Engineer: The target is dihydroneopterin aldolase from Methanopyrus kandleri: MKYFKRLSDRERAIFEAGITLGAIYHQFCGTPVSPGTAEEVAKCIERAALLQPCVIDARVEVDVSSEDTDNYGGYTEVSGRNLRVTIVTRCGEWEAVGKLEFIEELNYPLMWVEEIRRVEQ

The starting design is a 64-residue minibinder: QVSREIVEAFIRVARRAIEENKDRSGREARRIRERITRLMQRFLRRNGFNFSREEVYRLLRDPQ

In silico complex, binder last:
């Protein structure tokens, strides 16, 4: 594919992991969520991630408790503080594991590539 | 951009959030619905659906 010919499969797996994490963050933060809907919201985000190039696995958690809401029935927004994502991309024989998680010591929703591995076919 | 299927799933989630709070006082229930409507309008715009606040409000009320 001409648009990716300058990247190895390893480099492309890393790129697709990063852009997918960024896309998830920017598209879904701000959506309404409650403790009763959190699992469904997480599954929707997983399905959206799996539509991205090279994504072969997506695990999403949205951590909402009734104490996290500013109303009596309890809803809040998907945010960097309550969203946890693990995605796996594969290009050729290479996989990348990307993570999004709020890191308390940084006070920041960090995105990073946690693992790059060669897989046998 | 997300697929139409995913957008429809989030509409259902927003409707459920409104339903979970329908038994609150009238003022509280209205406030929650208005906030969810604003959040969903923003989400839909990010995904290429440029609905007015009123159109989103009707969309979230109608279970279709």
């Amino acid at each position: 594919m001409k648009y990716f010919k300058r990247l190895s499969d390893r480099e492309r797996a890393i790129f697709e992991a990063g852009i997918t994490l960024g896309a998830i963050y920017h598209q879904f933060c701000g959506t309404p969520v409650s403790p009763g809907t959190a699992e469904e919201v997480a599954k929707c985000i997983e399905r959206a991630a799996l539509l991205q190039p090279c994504v072969i696995d997506a695990r999403v958690e949205v951590d909402v408790s009734s104490e996290d809401t500013d109303n009596y029935g309890g809803y809040t927004e998907v945010s960097g503080r309550n969203l946890r994502v693990t995605i796996v991309t594969r290009c050729g024989e290479w996989e990348a594991v990307g993570k999004l998680e709020f890191i308390e010591e940084l006070n920041y929703p960090l995105m990073w590539v946690e693992e790059i591995r060669r897989v046998e076919q | 951009q997300v697929s139409r299927e995913i957008v429809e799933a989030f509409i259902r989630v927003a409707r459920r959030a409104i339903e979970e709070n329908k038994d609150r006082s009238g003022r509280e229930a209205r406030r929650i619905r208005e906030r969810i409507t604003r959040l969903m309008q923003r989400f839909l715009r990010r995904n290429g659906f440029n609905f007015s606040r009123e159109e989103v409000y009707r969309l979230l009320r109608d279970p279709q």

What does the site offer?

Analyst: Target F28, P32, V41, C44, A48, Y72 and Y75 provide nonpolar and aromatic surface, with polar Q27 and S34 and charged E40 and R47 nearby. All structures and effects on binding here are computed, not measured.

Engineer: In the first trial, would R24V+N47L make the complex more or less stable?

Analyst: About equally stable, by prediction. Binder loop position 24 and helix 2 position 47 become hydrophobic, but neither this variant nor the starting design has a reliable placement on the target. The starting design stays.

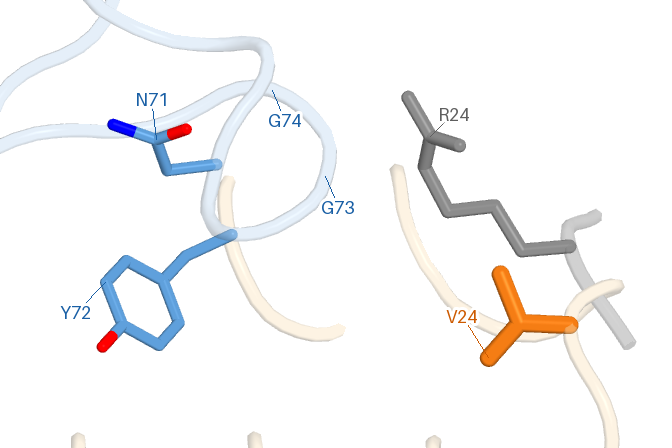
Binder R24V near target Y72, G73 and G74, with the old side chain gray, the new one orange and target residues blue. In every panel, a dashed line is a polar contact in that particular model; a bond that most other predictions lack is treated as absent in the text.

Engineer: Were the binder to carry Q1T+V2T, how would it fare?

Analyst: Likely on par with the start, so neither is kept. Two small polar threonines in the N-terminal loop leave its position on the target unresolved.

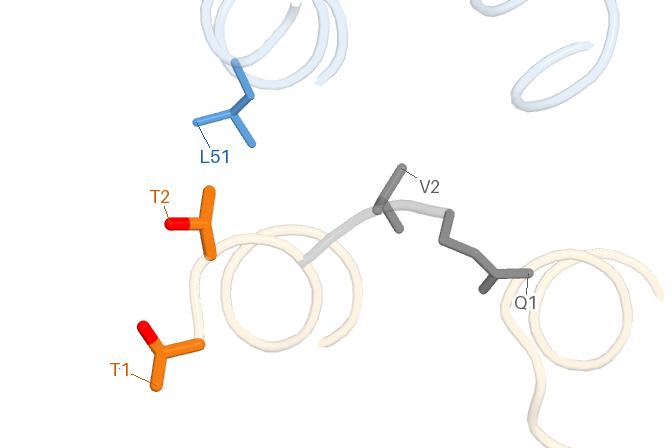
Binder Q1T+V2T near target L51, with the old binder laid onto the new pose.

Engineer: Does Q1G+E20Q weaken or strengthen binding?

Analyst: It slightly weakens predicted binding and is dropped. The binder loses its first side chain and a negative charge on helix 1, but there are no dependable contacts to explain the difference.

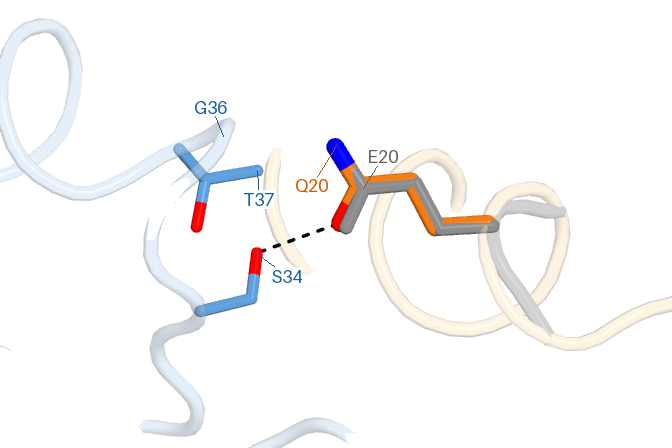
Binder E20Q near target S34, G36 and T37.

Engineer: If F10M+R35H went in, would the complex be more or less stable?

Analyst: Far more stable in the prediction, and this becomes the best design so far. The binder now takes a definite position. Its M10, on helix 1, rests against target F28, T31, V41 and C44. Its H35, on helix 2, meets target Y72 and Y75 and hydrogen-bonds to Y75.

Flexible methionine may fit that largely nonpolar patch better than a rigid phenyl ring, while histidine offers the tyrosines a compact polar ring in place of a long charged chain. The two arrive together, so neither gets sole credit.

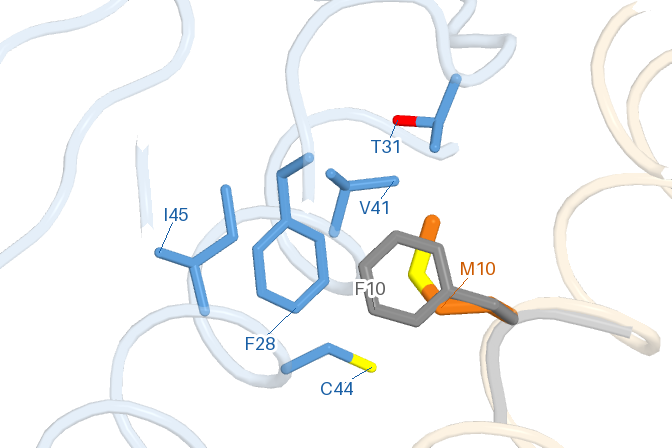
Binder F10M near target F28, T31, V41 and C44.

Engineer: How would that design fare with V2H+L39Q?

Analyst: Likely far worse, so both are discarded. Binder V2 lies against target F28 and A48; histidine keeps F28 and hydrogen-bonds to Q27 but loses A48. On helix 2, binder L39 covers target P32 and E77, whereas glutamine meets only G30. Binder I6 also loses target F28. The lost nonpolar packing plausibly outweighs gains such as a salt bridge from binder E5 to target R47.

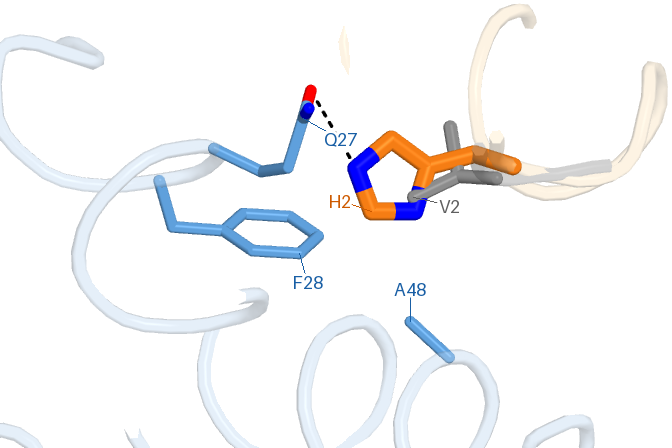
Binder V2H near target Q27, F28 and A48.

Engineer: Does I6Y+H35I+R46D strengthen or weaken binding?

Analyst: It greatly weakens predicted binding and is not kept. Beforehand, binder I6 on helix 1 touches target F28, R47 and A48, binder H35 engages the tyrosines, and binder R46 on helix 2 hydrogen-bonds to the backbone of target H26 and C29. Afterward, the placement is uncertain. Tyrosine may be too bulky, isoleucine's side chain cannot hydrogen-bond, and aspartate cannot donate to backbone carbonyls. Any of these could contribute.

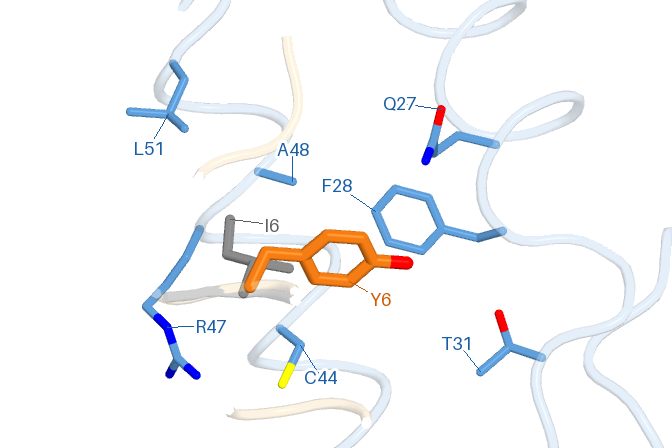
Binder I6Y near target F28, R47 and A48.

Engineer: Would N21S+L39T leave the complex more or less stable?

Analyst: Far less stable, as modelled, with no clear docking position, so the pair is dropped. Binder N21 on helix 1 only grazes target G73, G74 and Y75, while binder L39 packs against target P32 and E77. Shorter, more polar threonine may fail to cover the proline, though its effect is not isolated.

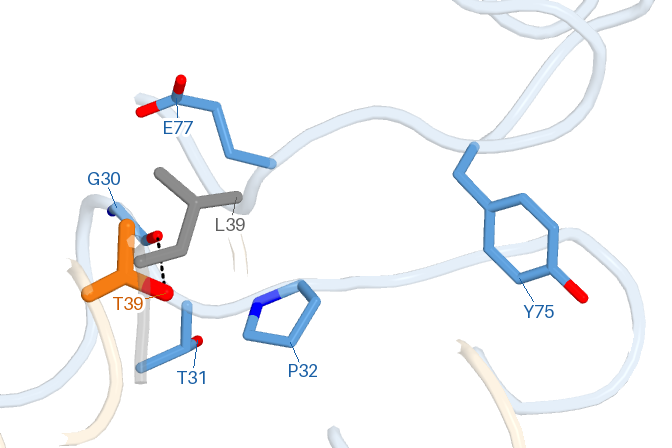
Binder L39T near target G30, P32 and E77.

Engineer: How would Q1Y+I32Y compare with the best design so far?

Analyst: Likely far worse, and neither carries forward. Binder Q1 only brushes target Q27 and Q52, while binder I32 on helix 2 sits against target Y75. With both tyrosines, no dependable arrangement emerges. A large ring at 32 might crowd target Y75.

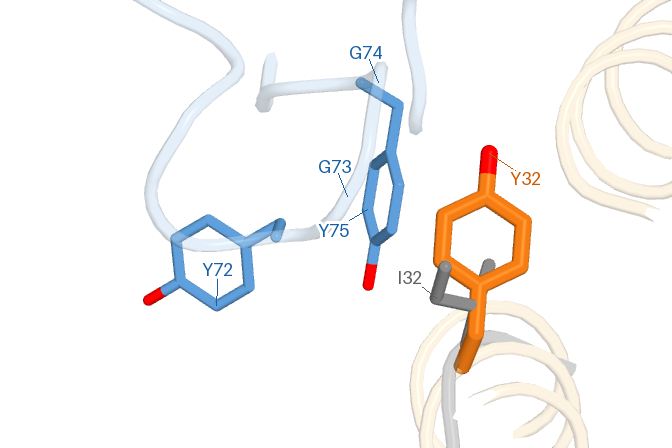
Binder I32Y near target Y72, G73, G74 and Y75.

Engineer: Does M10L+R16K+R42L weaken or strengthen binding?

Analyst: It weakens predicted binding and is set aside. Binder L10 keeps target F28, V41 and C44 but loses T31. On helix 1, K16 preserves arginine's contact with target T37 and salt bridge to E40. On helix 2, L42 gives up a faint touch on target G30 and E77. Elsewhere, binder I6, F43 and N47 lose contacts with target F28, T31 and Q27, respectively. Branched leucine may seat helix 1 less well than methionine, but the other substitutions could contribute.

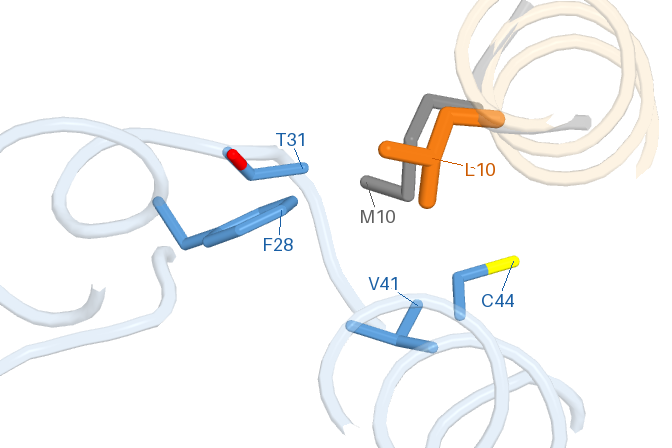
Binder M10L near target F28, T31, V41 and C44.

Engineer: With V13W+E20Q+M40L, is the complex more or less stable?

Analyst: Far less stable, by prediction, so none is retained. On helix 1, binder V13 nestles against target T37, E40 and V41, and binder E20 hydrogen-bonds to target S34. On helix 2, binder M40 touches target P32. The variant has no reliable placement, perhaps because tryptophan overfills the space valine occupies.

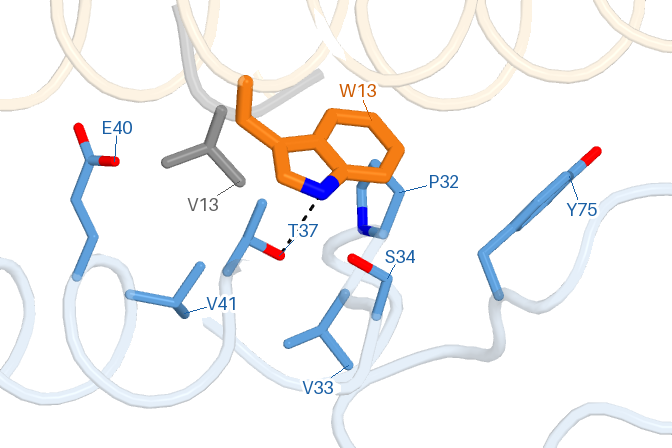
Binder V13W near target T37, E40 and V41.

Engineer: Were the binder to carry N21Q+R24S, how would it fare?

Analyst: Likely better, making this the best design so far. The longer Q21 rests on target G74, which asparagine only skimmed. S24 gives up arginine's packing and backbone hydrogen bond at target G73, while binder R42 gains a hydrogen bond to the backbone of target G30. Extra reach at 21 or a smaller loop residue at 24 could be helping.

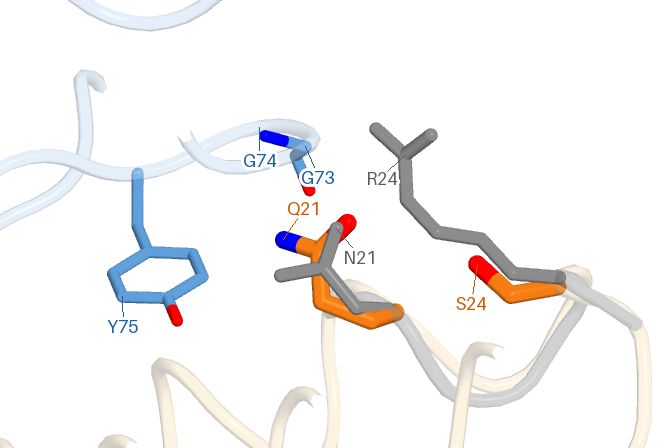
Binder N21Q+R24S near target G73, G74 and Y75.

Engineer: Does Q1F+V13W strengthen or weaken binding?

Analyst: It greatly weakens computed binding and is dropped. Binder Q1 has little contact to lose, whereas V13 sits against target T37, E40 and V41. Both variants containing W13 lack a clear docking position, which supports crowding as the cause without isolating it.

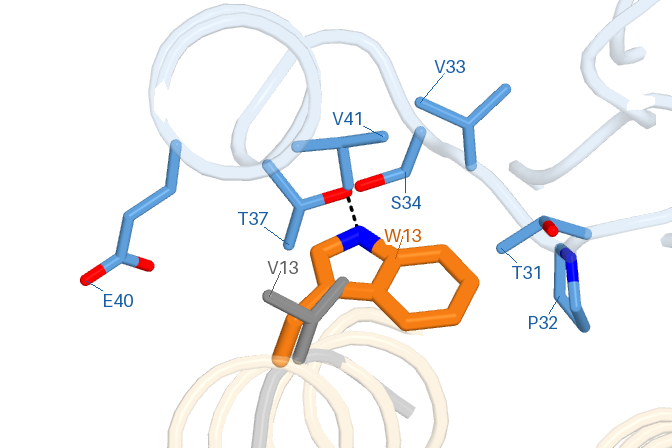
Binder V13W near target P32, T37, E40 and V41.

Engineer: Would E20N+Q21S make the complex more or less stable?

Analyst: Far less stable in the prediction, so E20 and Q21 stay. Binder N20 loses the hydrogen bond to target S34, and S21 loses target G74. Binder V2 and R16 also lose their packing against target F28 and T37, respectively. The shorter side chains probably cannot span the gap at this end of helix 1.

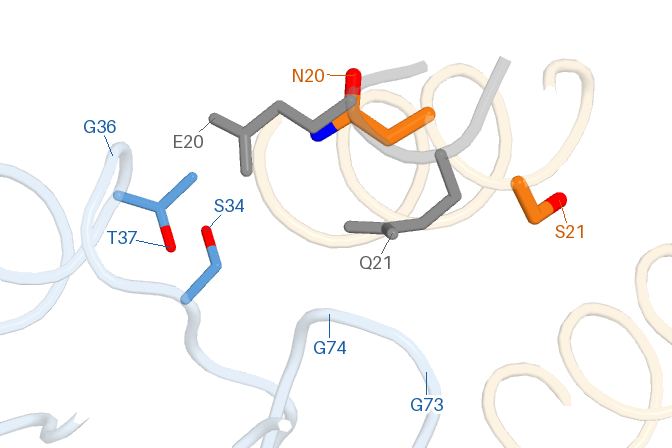
Binder E20N+Q21S near target S34, G73 and G74.

Engineer: How would the binder fare with A9S+V13I+R16K?

Analyst: Likely better, and it becomes the best design so far. All three lie on helix 1. Binder A9 hardly reaches target C44 and R47, whereas serine's hydroxyl hydrogen-bonds to R47. I13 keeps target T37, E40 and V41, perhaps filling the space better with one added carbon. K16 retains target T37 and the hydrogen bond to the G36 backbone, and forms a salt bridge with E40, as arginine did in an earlier design.

Binder E5 also gains a salt bridge to target R47, though binder M10 loses target V41 and binder R42 its bond to target G30. The gain belongs to the combination.

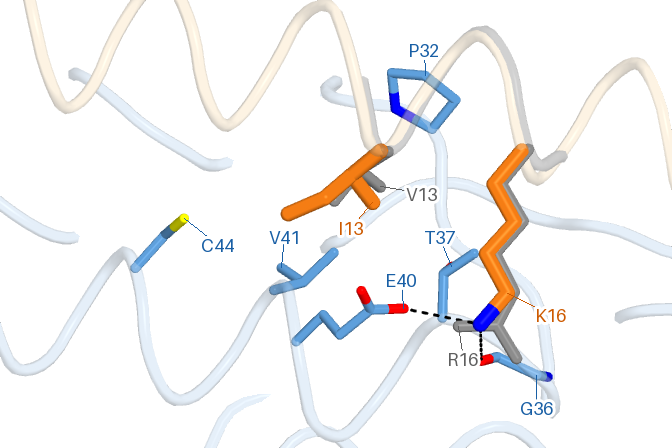
Binder V13I+R16K near target G36, T37, E40 and V41.

Engineer: Does Q1G+Q21N weaken or strengthen binding?

Analyst: Neither; predicted binding is about steady, and the best design so far stands. Binder position 1 grazes target Q27 either way. N21 loses glutamine's packing and backbone hydrogen bond at target G74, and the salt bridge from binder E5 disappears. The contacts do not explain the tie, which cautions against crediting Q21 alone for the earlier gain.

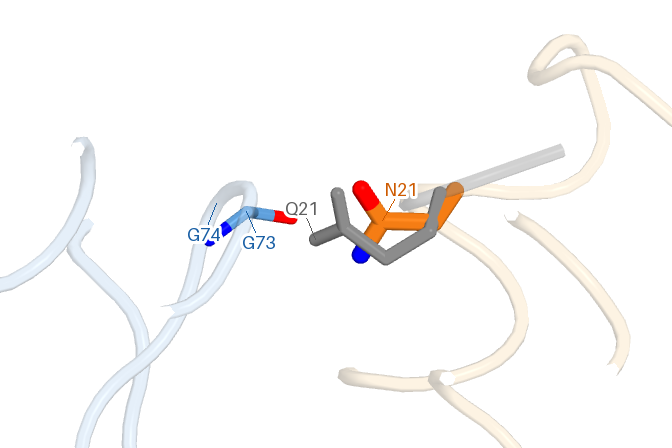
Binder Q21N near target G73 and G74.

Engineer: Which design is best overall?

Analyst: The one carrying A9S+F10M+V13I+R16K+N21Q+R24S+R35H, predicted to bind far better than the start, with a confidently modelled interface: QVSREIVESMIRIARKAIEEQKDSSGREARRIREHITRLMQRFLRRNGFNFSREEVYRLLRDPQ

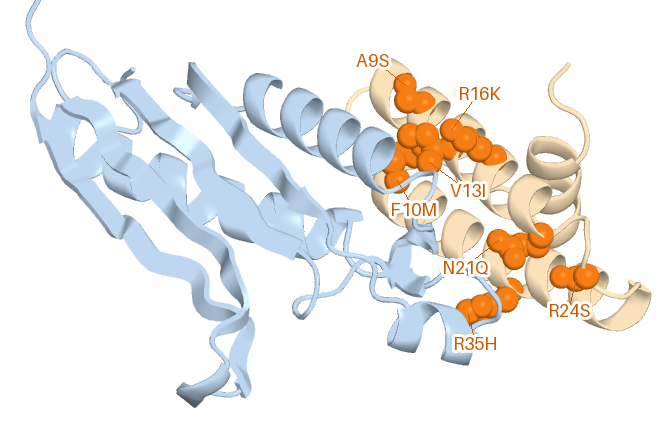
The final complex, with the target pale blue, the binder pale orange and side chains that differ from the start as orange spheres.

Engineer: What does this target want from a binder?

Analyst: The predictions favor two helices with moderately sized hydrophobic side chains at the center. On helix 1, binder I6, M10 and I13 cover the surface around target F28, C44 and V41. On helix 2, binder I32, I36, L39 and M40 cover target P32 and Y75, binder F43 meets target F28 and T31, and binder H35 offers the tyrosines a hydrogen-bonding ring.

Around that center, they favor polar partners with enough reach: binder E5 and S9 for target R47, K16 for target E40, E20 for target S34, and R46 and N47 for the region around target Q27.

They disfavor large aromatics at binder positions 6, 13 and 32, polar replacements for L39, and shortening 20 and 21 together. Each caution comes from combined substitutions, so the share of any one position remains an inference.